# Seventeen Helical Turns of Thought: Editing a Minibinder Against a ClpS Core Domain

The target today is the adaptor protein ClpS core domain-containing protein from Triparma, and the chain shown may be one domain of it. ClpS proteins are adaptors that deliver substrates to the Clp protease.

Target sequence: MPLYALQSTGGAVLERPAVADKIAPSVKKESSKTKAKGWQLRIYNDSLNTREHVARCLVQVTGKSESEAYQLMMSAHKHGIAVVGIWMFEQAEAYKEALIQTGLVADITPME

Starting binder, 94 residues: MTEEEYLEEARERLFEALFIEDPEELREELKERLEILRRIADNIPNGEEIIEALSKGVEALIESEDSDERDEEVDERAIELLEEIRELKEEVNQ

Every structure here is modelled, and every ranking is a computed forecast of binding, not a measurement.

Let us look at the site first. The binder meets target helices carrying R51, E52, A55, R56, E66, S67, Y70, Q71, M73, M74 and K78. That is a mixed surface: greasy patches around A55, Y70 and the two methionines, with charged residues of both signs around them.

Two binder helices do most of the work. On helix 1, binder F19 packs against target R51, E52, A55, Y70 and M73, and binder F15 against target R56 and E66. Binder L18 sits on target Y70, and its backbone hydrogen-bonds to that residue. Around them, binder R11 pairs with target E66, binder E12 with target R56, and binder E21, in the loop after the helix, with target R51. Binder E16 lies near target E52, two like charges close together.

On helix 4, binder D75 pairs with target K78 and touches target M74. Binder A78 and L82 rest on target Y70, L82 also reaches target S67, I79 meets target Q71, and E83 hydrogen-bonds to target S67.

We edit this binder step by step. Each mutant is compared with the parent, the best design so far, and replaces it only if it ranks better.

## F19R

The first mutant carries F19R, in helix 1. It ranks worse, and the parent stays. In the parent, the F19 ring packs against five target residues: R51, E52, A55, Y70 and M73. With arginine, the model settles on no trustworthy placement, so there are no new contacts to read. A likely reason is charge: arginine puts a positive group where a greasy ring was, with target R51, also positive, among its neighbors.

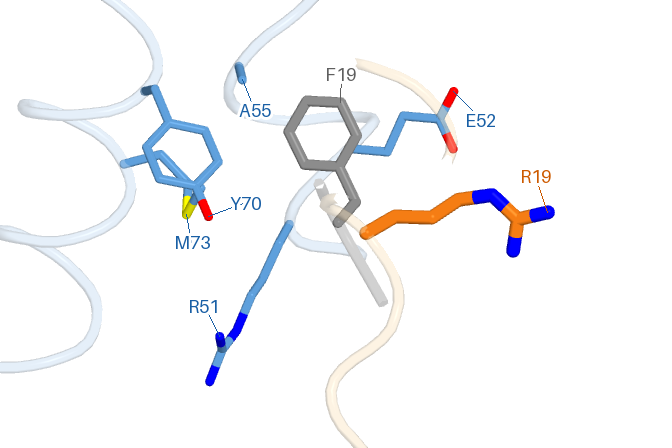
F19R laid onto the earlier design's pose, with the old side chain gray, the new one orange, and target R51, E52, A55, Y70 and M73 blue. Only one of the repeated predictions is pictured each time, with dashes for its possible hydrogen bonds; the text counts only contacts that most of the models share.

## I79V

Next comes I79V, in helix 4. This mutant ranks about level with the parent, which therefore stays. I79 packs on target Q71, and so does V79. The edit trims a little bulk but keeps a greasy, branched side chain, which probably explains why so little changes.

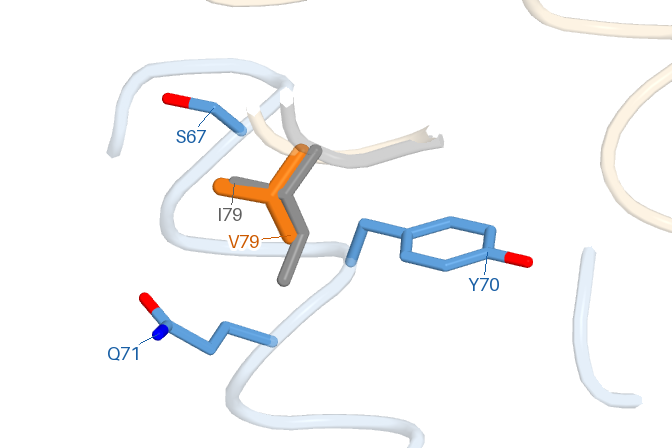
I79V, drawn with target S67, Y70 and Q71.

## R11K + F15L

Now two helix 1 edits together, R11K and F15L. The double mutant ranks worse, so the parent is unchanged. Before the edits, R11 packs on target E66 and forms a salt bridge with it, while F15 packs on target R56 and E66. Afterwards, neither new residue has a dependable position. Lysine keeps the positive charge at 11, whereas leucine gives up the aromatic ring at 15, so the loss of the ring is the more natural suspect. That is only a suspicion, because the pair does not separate the two effects.

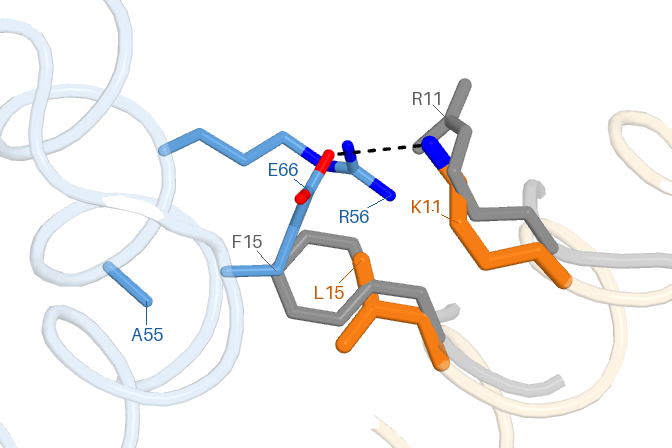
R11K and F15L, drawn with target A55, R56 and E66.

## E3P + D42K

The next mutant combines E3P, near the start of helix 1, with D42K in helix 2. It ranks better and becomes the new parent. Neither position holds a steady target contact before or after.

Some contacts do shift elsewhere. Binder D75 gives up target M74 and its salt bridge with target K78, and hydrogen-bonds to target Y70 instead. I79 gains target S67, and R11 keeps its salt bridge with target E66 but no longer packs there. These shifts don't clearly explain a gain. One possibility is that both edits remove negative charge from a very acidic binder, but we can't say which of them matters.

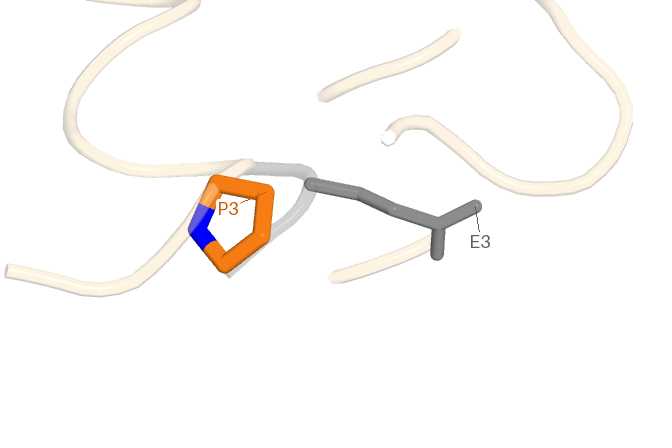
E3P, with the old binder laid onto the new pose and no target residue close enough to be drawn.

## R70S

Here the edit is R70S, in helix 4. The mutant ranks worse, and the parent carries on. Position 70 has no steady target contact with either residue. Around it, D75 returns to target M74 and K78, and A78 packs on target Y70, while D75's hydrogen bond to target Y70 and I79's contact with target S67 disappear.

On paper that looks like a fair trade, so the contacts don't account for the drop. The edit does remove a positive charge from an acidic binder, which may cost it something away from the interface.

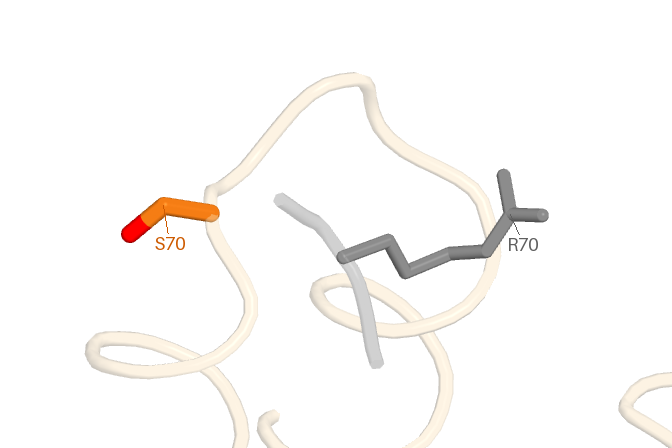
R70S, with the old binder laid onto the new pose and no target residue close enough to be drawn.

## F19L

Back to position 19, this time with F19L. This mutant ranks far worse, and the parent holds. The phenylalanine still packs on target R51, E52, A55, Y70 and M73, but the leucine mutant gives no pose we can rely on. Leucine is greasy, so charge can't be the whole story at this position. The inference is that the site uses the size and flat aromatic face of the ring, which leucine lacks.

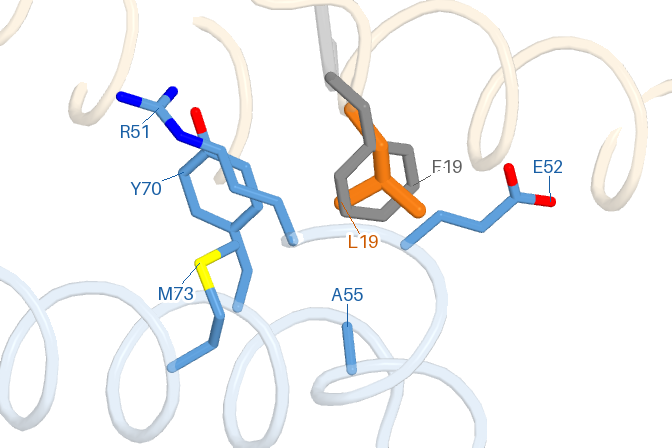
F19L, drawn with target R51, E52, A55, Y70 and M73.

## F15H

One turn earlier in the helix, we try F15H. It ranks far worse, and the parent remains. In this parent, F15 packs on target R56, E66 and Y70. The histidine mutant has no confidently modelled position. Histidine keeps an aromatic ring, but a smaller and more polar one, so greasy bulk probably matters here as well as aromaticity.

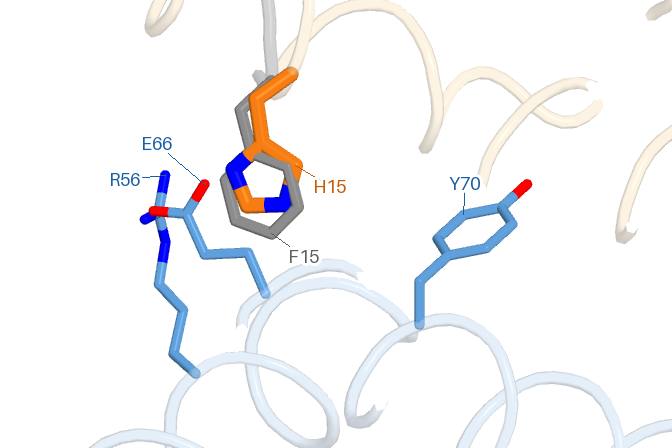
F15H, drawn with target R56, E66 and Y70.

## E12D + E83K

This mutant pairs E12D in helix 1 with E83K in helix 4. It ranks worse, and the parent stays. E12 holds a salt bridge with target R56, though it also sits near the like-charged target E66. E83 packs on target S67. After the edits, neither residue can be placed with confidence.

Aspartate keeps the acid but is shorter, so it may reach target R56 less well. Lysine reverses the charge at 83. Either edit could be responsible, or both.

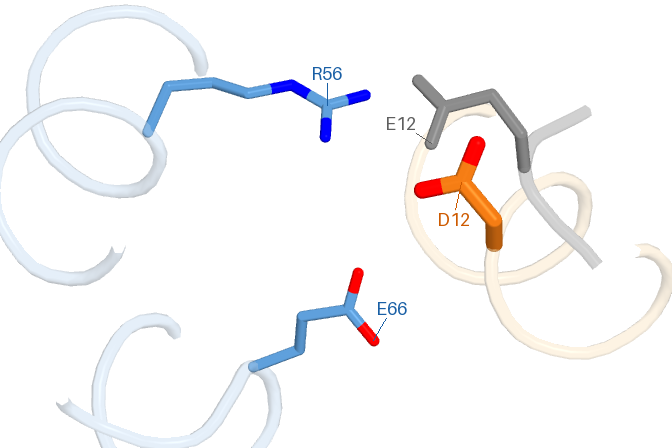
E12D, drawn with target R56 and E66.

## F19M

Position 19 again, now with F19M. The mutant ranks worse, and the parent is kept. The five target contacts of F19, to R51, E52, A55, Y70 and M73, have no reliable replacement in the model. Methionine is long and greasy but has no ring. Set beside arginine and leucine, it strengthens the inference that this site favors an aromatic side chain.

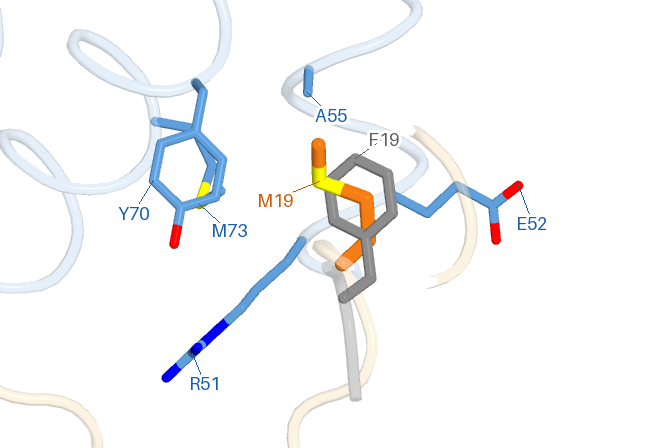
F19M, drawn with target R51, E52, A55, Y70 and M73.

## E12S

E12S changes position 12 on its own. It ranks worse, and the parent is retained. The salt bridge with target R56 goes, and S12 makes no steady target contact. The nearby like charge of target E66 is no longer a concern, but that relief evidently doesn't pay for the loss.

Helix 4 picks up contacts, with E72 on target K78, D75 on target M74 and I79 on target Q71, while L18 loses its packing on target Y70. The simplest reading is that serine, small and uncharged, cannot replace the acid facing target R56.

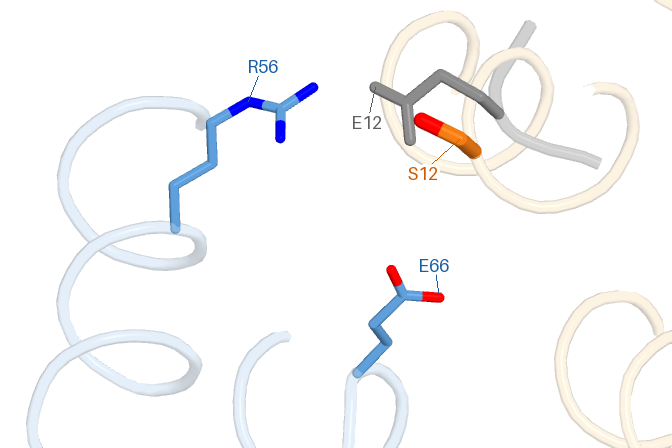
E12S, drawn with target R56 and E66.

## R11K

Now R11K by itself. This mutant ranks far better and becomes the new parent. K11 keeps the salt bridge with target E66 and also packs against it, where R11 in the previous parent has only the salt bridge.

On helix 4, D75 returns to target M74 and K78 and leaves target Y70, A78 packs on target Y70, and I79 lets go of target S67. Much the same rearrangement accompanies R70S, which ranks worse, so it can't explain the gain alone. Lysine's positive charge clearly suits acidic target E66, but why it should beat arginine by so much is not evident from the contacts.

The result also sheds light on the earlier double mutant. R11K is favorable here, which deepens the suspicion about F15L, though the parent has changed in between.

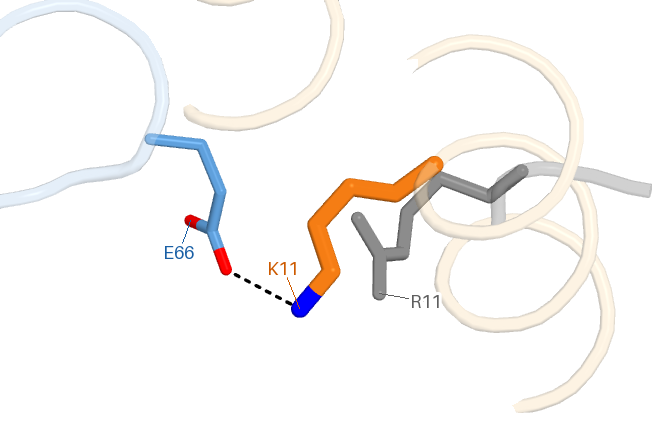
R11K, drawn with target E66.

## E12W + E83N

Two edits again, E12W and E83N. The mutant ranks far worse, and the parent stays. E12's salt bridge with target R56 is replaced by a tryptophan that only grazes target R56 and E66. At 83, glutamate has just a marginal contact with target S67, while N83 forms a hydrogen bond to it. F15 also shifts, losing target R56 and gaining target V59.

So a new hydrogen bond does not rescue the design. The likely cost is the lost acid at 12, where a bulky neutral ring can't pair with arginine, but the two edits are not separated.

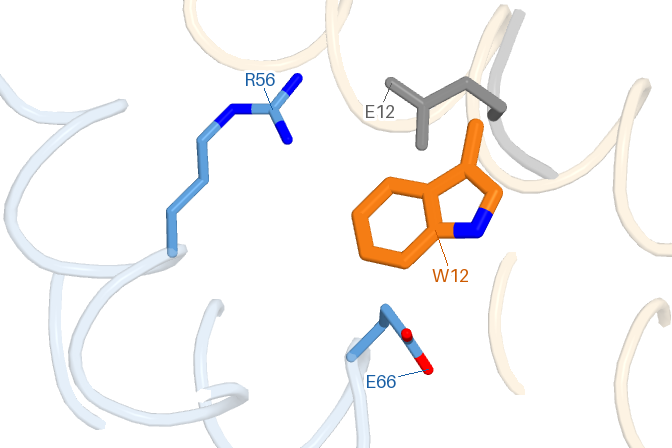
E12W, drawn with target R56 and E66.

## E12L

E12L tests position 12 alone once more. It ranks far worse, leaving the parent in place. The salt bridge with target R56 vanishes, and L12 finds no steady target contact. Leucine is close to glutamate in size but has no charge, which suggests that the negative charge is what this position contributes.

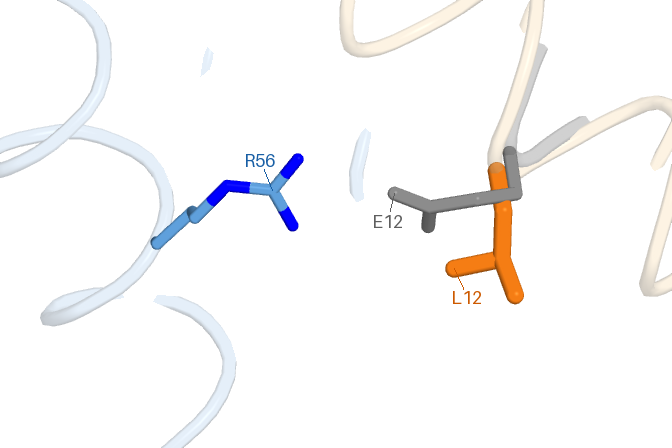
E12L, drawn with target R56.

## R86K

Further along helix 4 comes R86K. The mutant ranks about the same as the parent, which stays. R86 makes only a glancing contact with target S65, and so does K86. A positive charge is swapped for a positive charge at the margin of the interface, so a flat result is unsurprising.

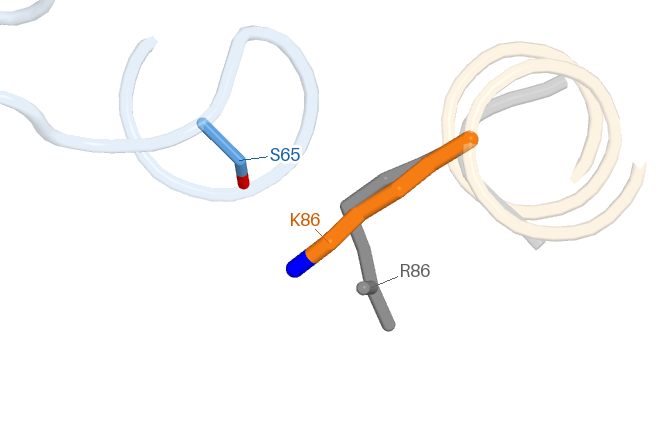
R86K, drawn with target S65.

## E21D + E83Y

This mutant joins E21D, in the loop, to E83Y in helix 4. It ranks worse, and the parent continues. E21 both packs on target R51 and forms a salt bridge with it. D21 keeps the salt bridge but loses the packing, as one might expect from a shorter side chain. At 83, tyrosine has the same slight contact with target S67 as glutamate, and R86 now packs on target S65. The lost packing at 21 may matter, but E83Y could share the blame.

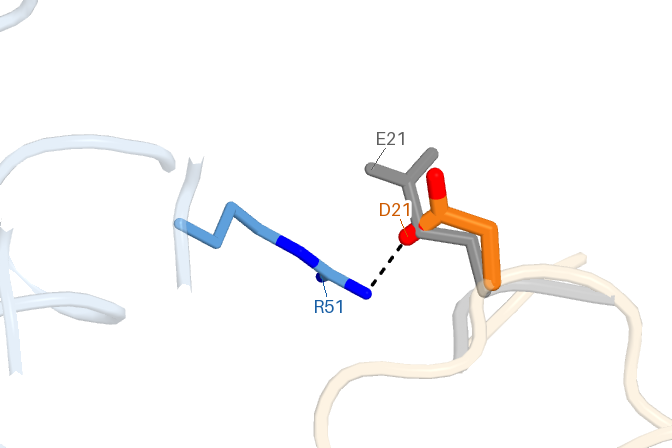
E21D, with the old binder laid onto the new pose and target R51 drawn.

## E48K

E48K sits in helix 3, away from the target. This mutant ranks better and becomes the new parent. Neither E48 nor K48 has a steady target contact, and no other contact changes, so the interface offers no explanation. As with D42K, a negative charge on an acidic binder becomes positive, and easing repulsion within the binder is a plausible but untested reason.

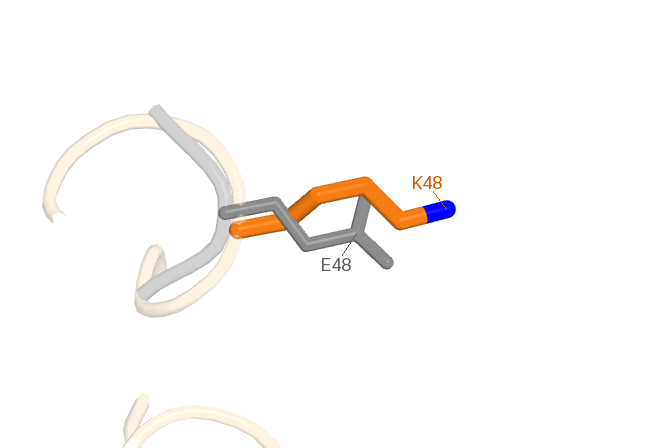
E48K, with no target residue close enough to be drawn.

## R86E + N93A

The next mutant carries R86E and N93A, both in helix 4. It ranks worse, and the parent is unchanged. In this parent neither residue has a steady target contact. After the edits, E86 lies close to target E66, negative beside negative, while A93 still touches nothing. Repulsion at 86 is the likelier cause, though N93A is never tried alone.

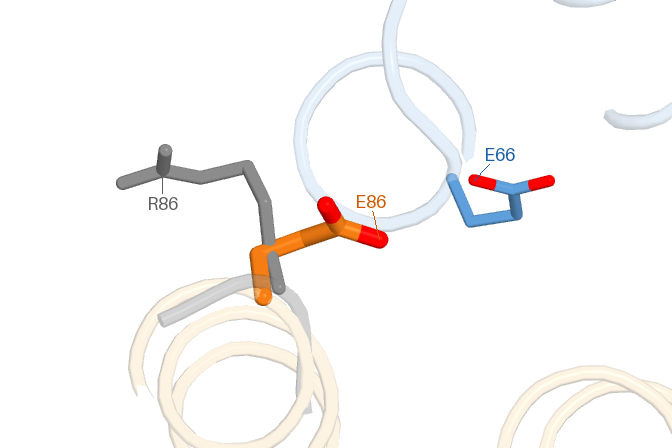
R86E, drawn with target E66.

## The design we end with

The overall best is therefore the E48K mutant, which carries E3P, D42K, R11K and E48K relative to the start. It ranks far better than the starting design, and its interface is modelled with confidence.

Final binder: MTPEEYLEEAKERLFEALFIEDPEELREELKERLEILRRIAKNIPNGKEIIEALSKGVEALIESEDSDERDEEVDERAIELLEEIRELKEEVNQ

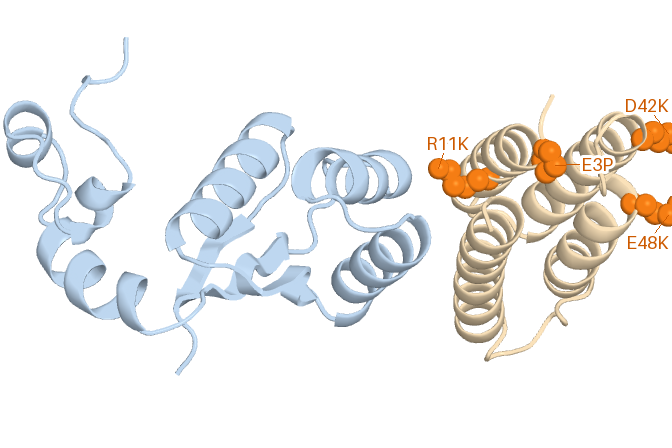
The whole final complex, with the target pale blue, the binder pale orange, and the side chains that differ from the start shown as orange spheres.

## What this target wants from a binder

The predictions favor a binder helix that presents two phenylalanines. At 19, the ring covers target R51, E52, A55, Y70 and M73, and arginine, leucine and methionine all rank lower. At 15, histidine alone ranks far worse, and leucine ranks worse alongside R11K. Both positions appear to want a large, greasy aromatic side chain.

Around those rings, charges should match. Position 12 wants an acid facing target R56: serine and leucine each fail alone, and aspartate and tryptophan fail in company, so glutamate's length may matter too. Position 11 wants a positive charge facing target E66, with lysine preferred to arginine in the one direct comparison. Position 21 keeps glutamate against target R51, though the evidence against aspartate is clouded by its partner edit.

Helix 4 completes the grip. D75 faces target K78, while A78, I79 and L82 supply modest greasy contacts, and valine serves about as well as isoleucine at 79. At 86, lysine matches arginine, but a negative charge near target E66 looks unwise. Position 83 remains open, because it is only ever changed together with another residue.

Finally, look beyond the interface. Replacing acids with lysine at 42 and 48 accompanies better rankings, the first alongside E3P, and removing the positive charge at 70 accompanies a worse one. For a binder this acidic, the predictions favor easing its negative charge away from the target, while leaving alone the acids that pair with target R51, R56 and K78.